# Designing an antibody Fv against a DUF3768 protein

The target is a DUF3768 domain-containing protein from the Agrobacterium tumefaciens complex.

Target sequence: MGCAFKQNISGNAAGRAAAIREKNDAFRKSLSSGRVVLTPGVTNLNADHQRAVISGMKDFDDFSTDNDPYGEHDFGAVTVEDAVFFWKIDYYDLDLQFGSSDPADDDVTCRVLTIMRADEY

Starting Fv, with each chain numbered sequentially: VH: EVQLVQSGAEVKKPGESLRISCKGSGYSFAFHHIEWVRQMPGKGLEWMGDIDPKFSVKNYSPSFQGHVTISADKSISTAYLQWSSLKASDTAMYYCARDGLIKGRPKGYWGQGTLVTVSS VL: DIVMTQTPLSLPVTPGEPASISCKSSQSLHNDDNDINFVTWYLQKPGQSPQLLIYWASRRASGVPDRFSGSGSGTDFTLKISRVEAEDVGVYYCQNGYEMPPTFGQGTKLEIK

All structures and binding changes here are computed predictions, not laboratory measurements.

## Variant 1

Light I36 rests on target T65 and P69, and light F38 on target P69 and Y70. Do light I36V and F38W strengthen, weaken or preserve binding?

They weaken it greatly, by this prediction. Light V36 scarcely reaches its partners. Light W38 keeps both contacts, but two heavy CDR-H3 hydrogen bonds to the target backbone disappear, so the larger ring may disturb the fit.

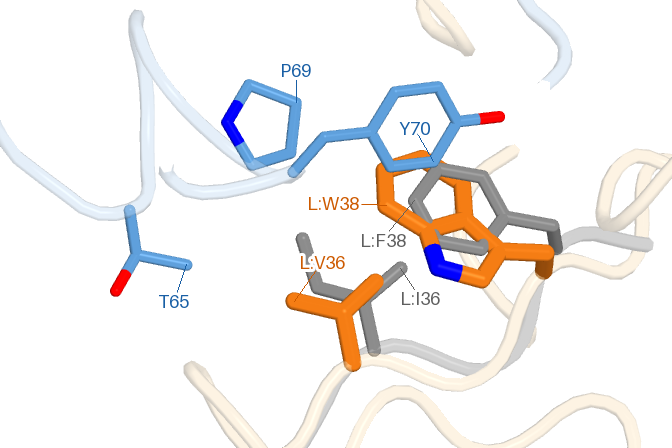
Light F38W and I36V beside target T65, P69 and Y70, with old side chains gray, new ones orange and target residues blue. Here and below, any dashes link polar atoms that lie close in one sampled model; the text counts only contacts that most of the models share.

## Variant 2

Heavy K103 touches target Y70, D74 and the I89 backbone, light I36 meets target T65 and P69, and light Y98 bonds backbone to backbone with target K6. Are heavy K103R with light I36T and Y98L a gain, a loss or a wash?

A predicted wash, so the starting design stays. Heavy R103 forms salt bridges with target E72 and D74, and light L98 meets target Y70, while light T36 makes little contact. Gains and losses may cancel.

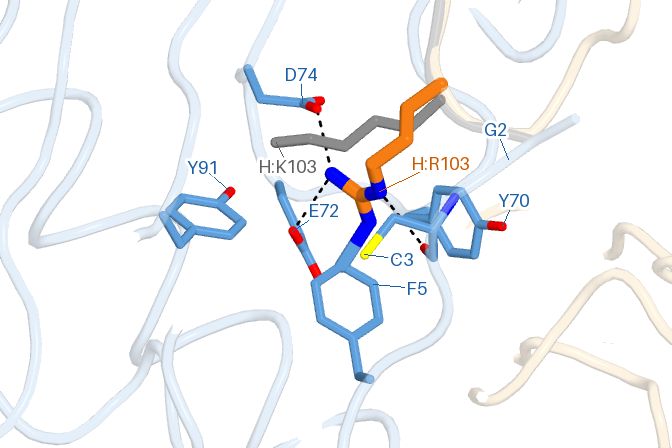
Heavy K103R near target Y70, E72 and D74.

## Variant 3

Heavy K103 pairs with target D74, and light M100 lies against target F5. Is it true that heavy K103R with light M100Y would impair recognition?

Not true; predicted recognition improves, and this becomes the running best. Heavy R103 again bridges target E72 and D74, and also touches target M1, C3 and A4. Light Y100 contacts the target from C3 through Q7. Fuller engagement of this N-terminal stretch may explain the gain, though neither swap is tested alone.

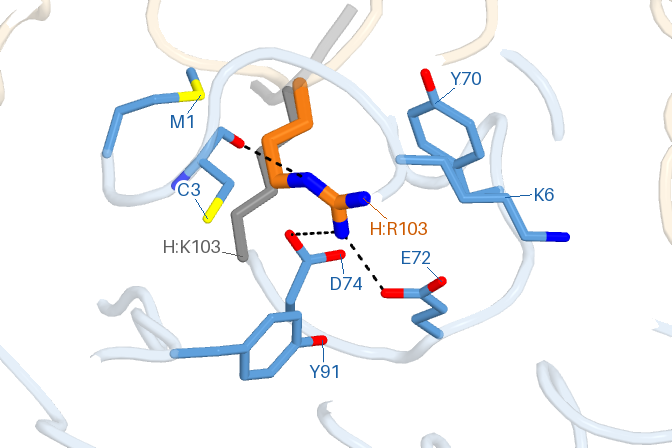
Heavy K103R among target M1, C3, Y70, E72 and D74.

## Variant 4

Heavy G104 shares a backbone hydrogen bond with target A4, and light R59 a salt bridge with target D66. Do heavy G104T and light R59H raise affinity?

No, they reduce predicted affinity. Both interactions vanish and the Fv shifts on the target. Threonine may restrict a backbone shape that glycine allows, while the shorter, mostly neutral histidine is probably a poor partner for aspartate.

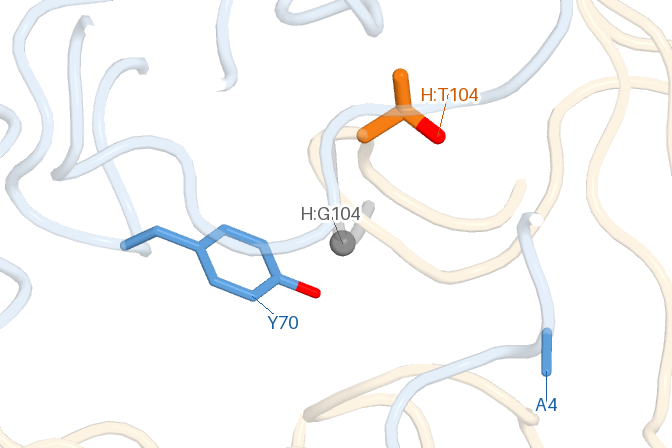
Heavy G104T beside target A4 and Y70.

## Variant 5

Heavy I102, light F38 and light W56 surround target P69, also touching target F75, Y70 and D66, respectively. Would heavy I102W with light F38Y and W56I strengthen, weaken or preserve binding?

Predicted binding is far weaker. The Fv cannot be placed reliably, leaving no new contacts to interpret. Reshaping three sides of one snug site may be too disruptive.

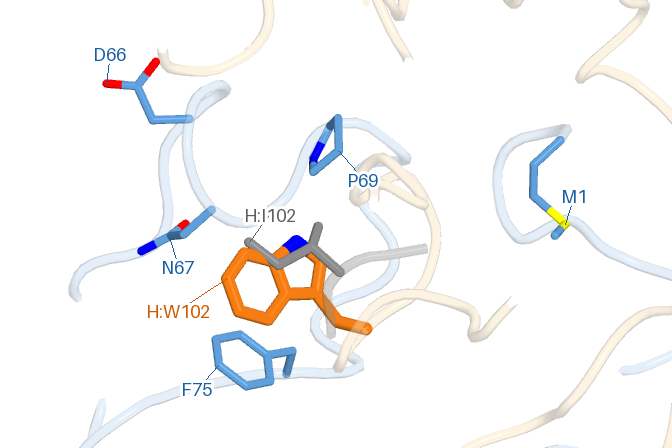
Heavy I102W with target N67, P69 and F75.

## Variant 6

Heavy F31 touches target T39 and T114, heavy K54 target V37, and heavy V57 target Y92, L96 and F98. Do heavy F31N, K54F and V57M add up to a gain, a loss or a wash?

A large predicted loss. Heavy N31 leaves both threonines for target M1 and M116, heavy F54 adds target M1, and heavy M57 reaches the target's N-terminus but gives up L96. These new contacts may not make up for the lost hydrophobic packing.

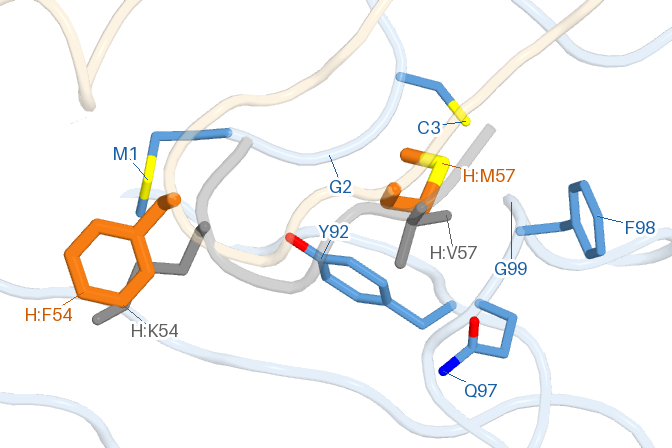
Heavy V57M and K54F near target M1, C3, Y92 and F98.

## Variant 7

Heavy D52 hydrogen-bonds to target Y92 beside the like-charged target D90. Heavy F55 covers target V37, Y92, L96 and V112. Would heavy D52R and F55L impair recognition?

Yes, predicted recognition is severely impaired. Heavy R52 gains a salt bridge with target D90, but heavy L55 loses target V37 and L96. Fitting in a long arginine, or removing the ring, may cost more than the charge pair returns.

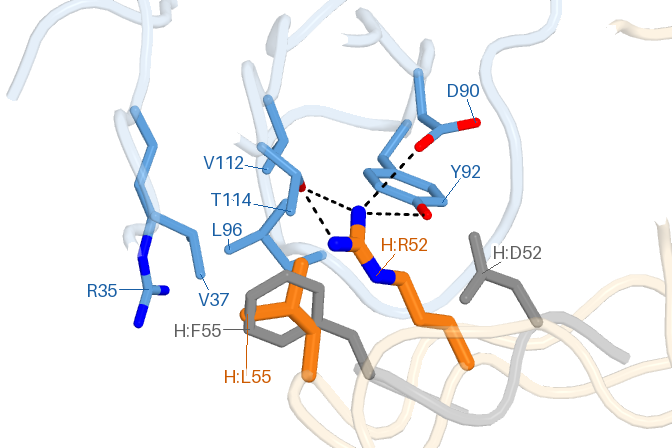
Heavy D52R and F55L facing target V37, D90, Y92 and L96.

## Variant 8

Heavy K54 leans on target V37, and light N34 hydrogen-bonds to the backbone of target D68 and P69. Are heavy K54Y and light N34T affinity-raising swaps?

Together, yes; predicted affinity improves, and both join the running best. Heavy Y54 stays on target V37, a nonpolar partner that may suit a ring better than lysine. Light T34 keeps the bond to target P69 and adds packing against target Y70. Either swap could be responsible.

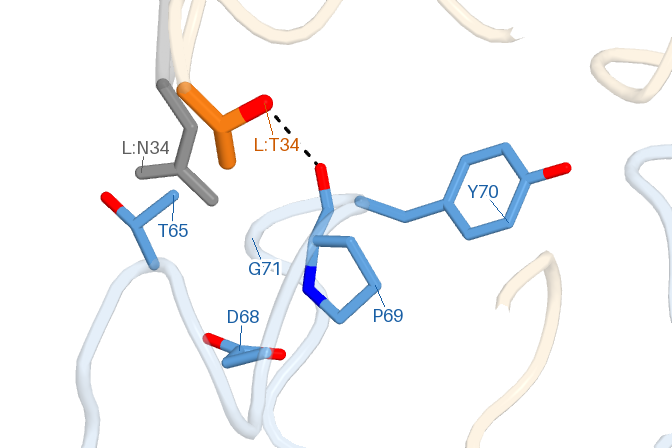
Light N34T beside target D68, P69 and Y70.

## Variant 9

Heavy Y54 touches target V37, heavy R103 pairs with target E72 and D74, and light Y98 holds target K6 and Y70. Do heavy Y54R and R103Y with light Y98P strengthen, weaken or preserve binding?

They weaken it sharply, by this estimate. Heavy Y103 finds new contacts but forfeits both salt bridges, and light P98 only grazes its partners; both losses plausibly hurt. Heavy R54 pairs with target D90, so an arginine reaching that acid again accompanies a large drop.

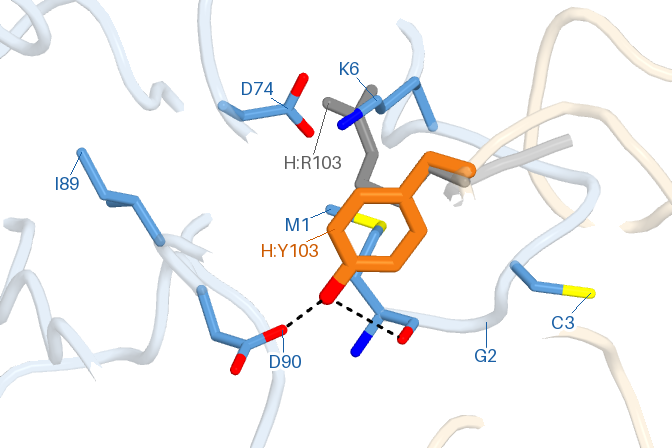
Heavy R103Y among target M1, C3, D74 and D90.

## Variant 10

Heavy R103 bridges target E72 and D74, and light W56 lies over target D66 and P69. Are heavy R103H and light W56R a gain, a loss or a wash?

A computed loss. Heavy H103 hydrogen-bonds to target D74 without either salt bridge, while light R56 bonds to the target D66 backbone and still touches P69. The acids probably prefer a full positive charge, and the proline may prefer an aromatic face.

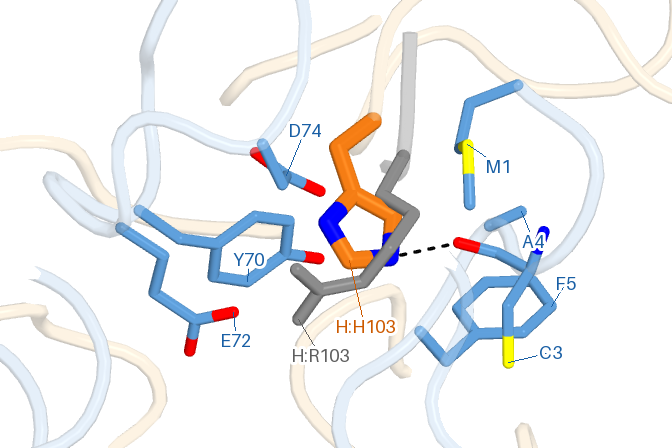
Heavy R103H near target C3, Y70, E72 and D74.

## Variant 11

Heavy H32 contacts target E120 and Y121, heavy G100 just brushes target Y121, and light D33 hardly reaches target A17, R21 and Y70. Is it true that heavy H32F and G100P with light D33Y would impair recognition?

Not true; modelled recognition improves, and all three enter the running best. Heavy F32 nestles against target M116, E120 and Y121. Light Y33 hydrogen-bonds to target R21 and touches target G71. The rings may fill out the interface, while heavy P100, still making little contact, might stiffen its loop.

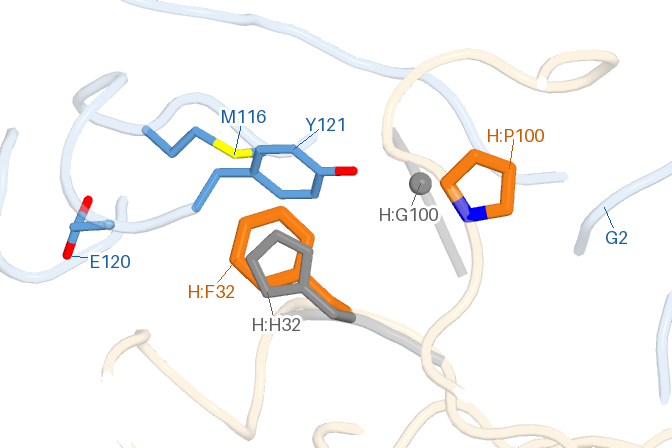
Heavy H32F and G100P near target M116, E120 and Y121.

## Variant 12

Heavy P100 skims target Y121, and the light G97 backbone hydrogen-bonds to target Y70. Do heavy P100D and light G97R increase affinity?

No, expected affinity falls. Heavy D100 gains a hydrogen bond to target Y121 and light R97 adds target F5, so their contacts do not explain the drop. Proline and glycine may matter here for loop shape.

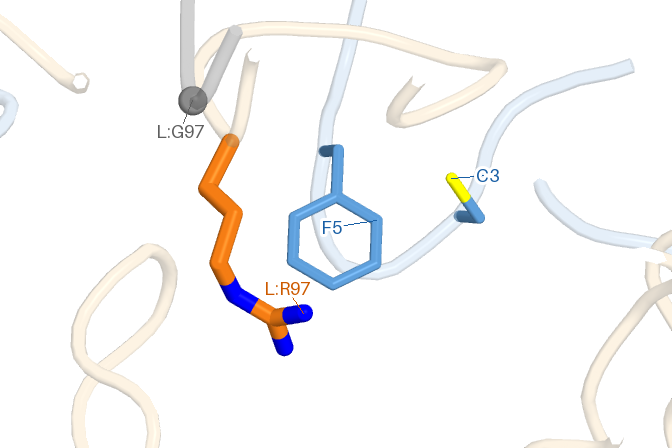
Light G97R beside target C3 and F5.

## Variant 13

Heavy F55 covers target R35, V37, L96 and V112, light Y33 holds target R21 and G71, and light Y100 lines the target's N-terminus. Would heavy F55I with light Y33L and Y100W strengthen, weaken or preserve binding?

They roughly preserve it, by this prediction, and the running best stays. Heavy I55 keeps target L96 and V112, perhaps enough for that nonpolar patch. Light L33 touches only target A14, and light W100 only target M1; the contacts do not explain why this costs so little.

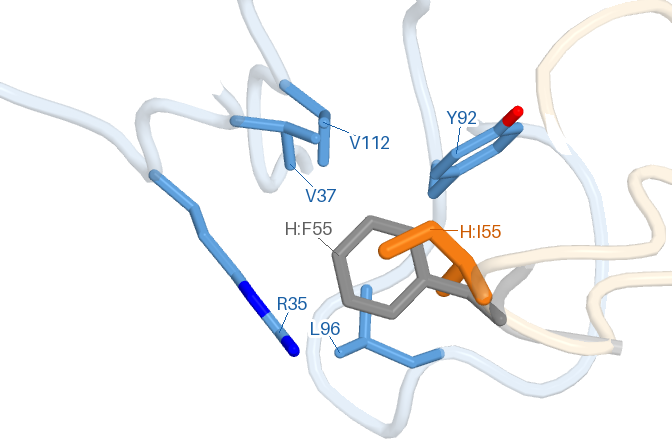
Heavy F55I facing target V37, Y92, L96 and V112.

## Variant 14

Heavy E35 grazes target G2, heavy F55 sits on the patch around target L96, and heavy L101 meets target F75, F86 and Y121. Are heavy E35D, F55Y and L101V a gain, a loss or a wash?

A predicted wash, so none is kept. Heavy D35 has no lasting contact, heavy Y55 keeps the nonpolar patch, and heavy V101 retains all three aromatic partners. These conservative swaps seem to leave the important packing intact.

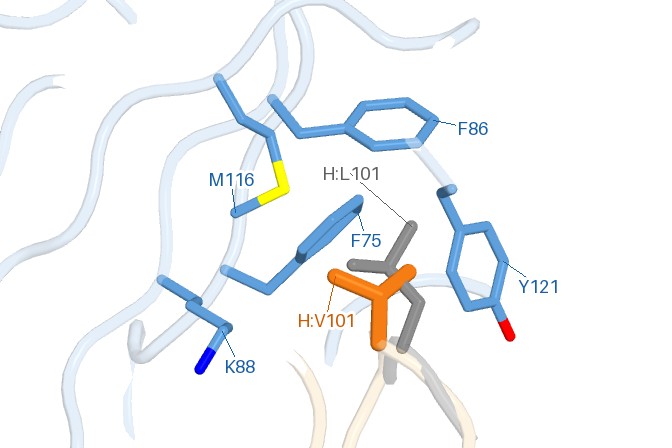
Heavy L101V among target F75, F86, M116 and Y121.

## The overall best

Variant 11 is the overall best, with far better predicted binding than the start. It carries heavy H32F, K54Y, G100P and K103R, and light D33Y, N34T and M100Y.

Final sequence: VH: EVQLVQSGAEVKKPGESLRISCKGSGYSFAFFHIEWVRQMPGKGLEWMGDIDPYFSVKNYSPSFQGHVTISADKSISTAYLQWSSLKASDTAMYYCARDPLIRGRPKGYWGQGTLVTVSS VL: DIVMTQTPLSLPVTPGEPASISCKSSQSLHNDYTDINFVTWYLQKPGQSPQLLIYWASRRASGVPDRFSGSGSGTDFTLKISRVEAEDVGVYYCQNGYEYPPTFGQGTKLEIK

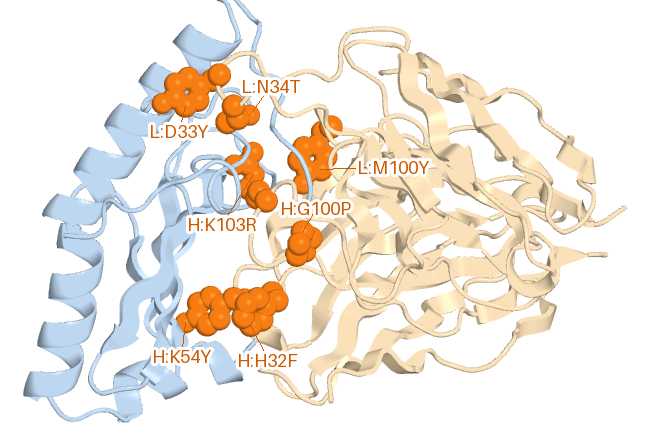
The final complex, with the target pale blue, the binder pale orange and side chains that differ from the start as orange spheres.

## What this target wants

Because the swaps come in groups, preferences at single positions are inferences. The predictions favor enclosing target P69 and Y70 with heavy I102 and light T34, I36, F38 and W56. They also favor arginine at heavy 103 for target E72 and D74, and at light 59 for target D66.

Aromatic side chains appear to suit heavy 31 and 54 at target V37, heavy 32 at the target's C-terminus and light 100 at its N-terminus. Light Y33 reaches target R21 but seems replaceable. Heavy 55 and 101 accept some variation, provided hydrophobic packing remains.

The predictions disfavor variants that reshape the rings around target P69, remove the charge at heavy 103, or replace heavy F31, P100, G104 or light G97. They also disfavor both variants that bring arginine from heavy 52 or 54 to target D90: a new salt bridge does not by itself make a better design.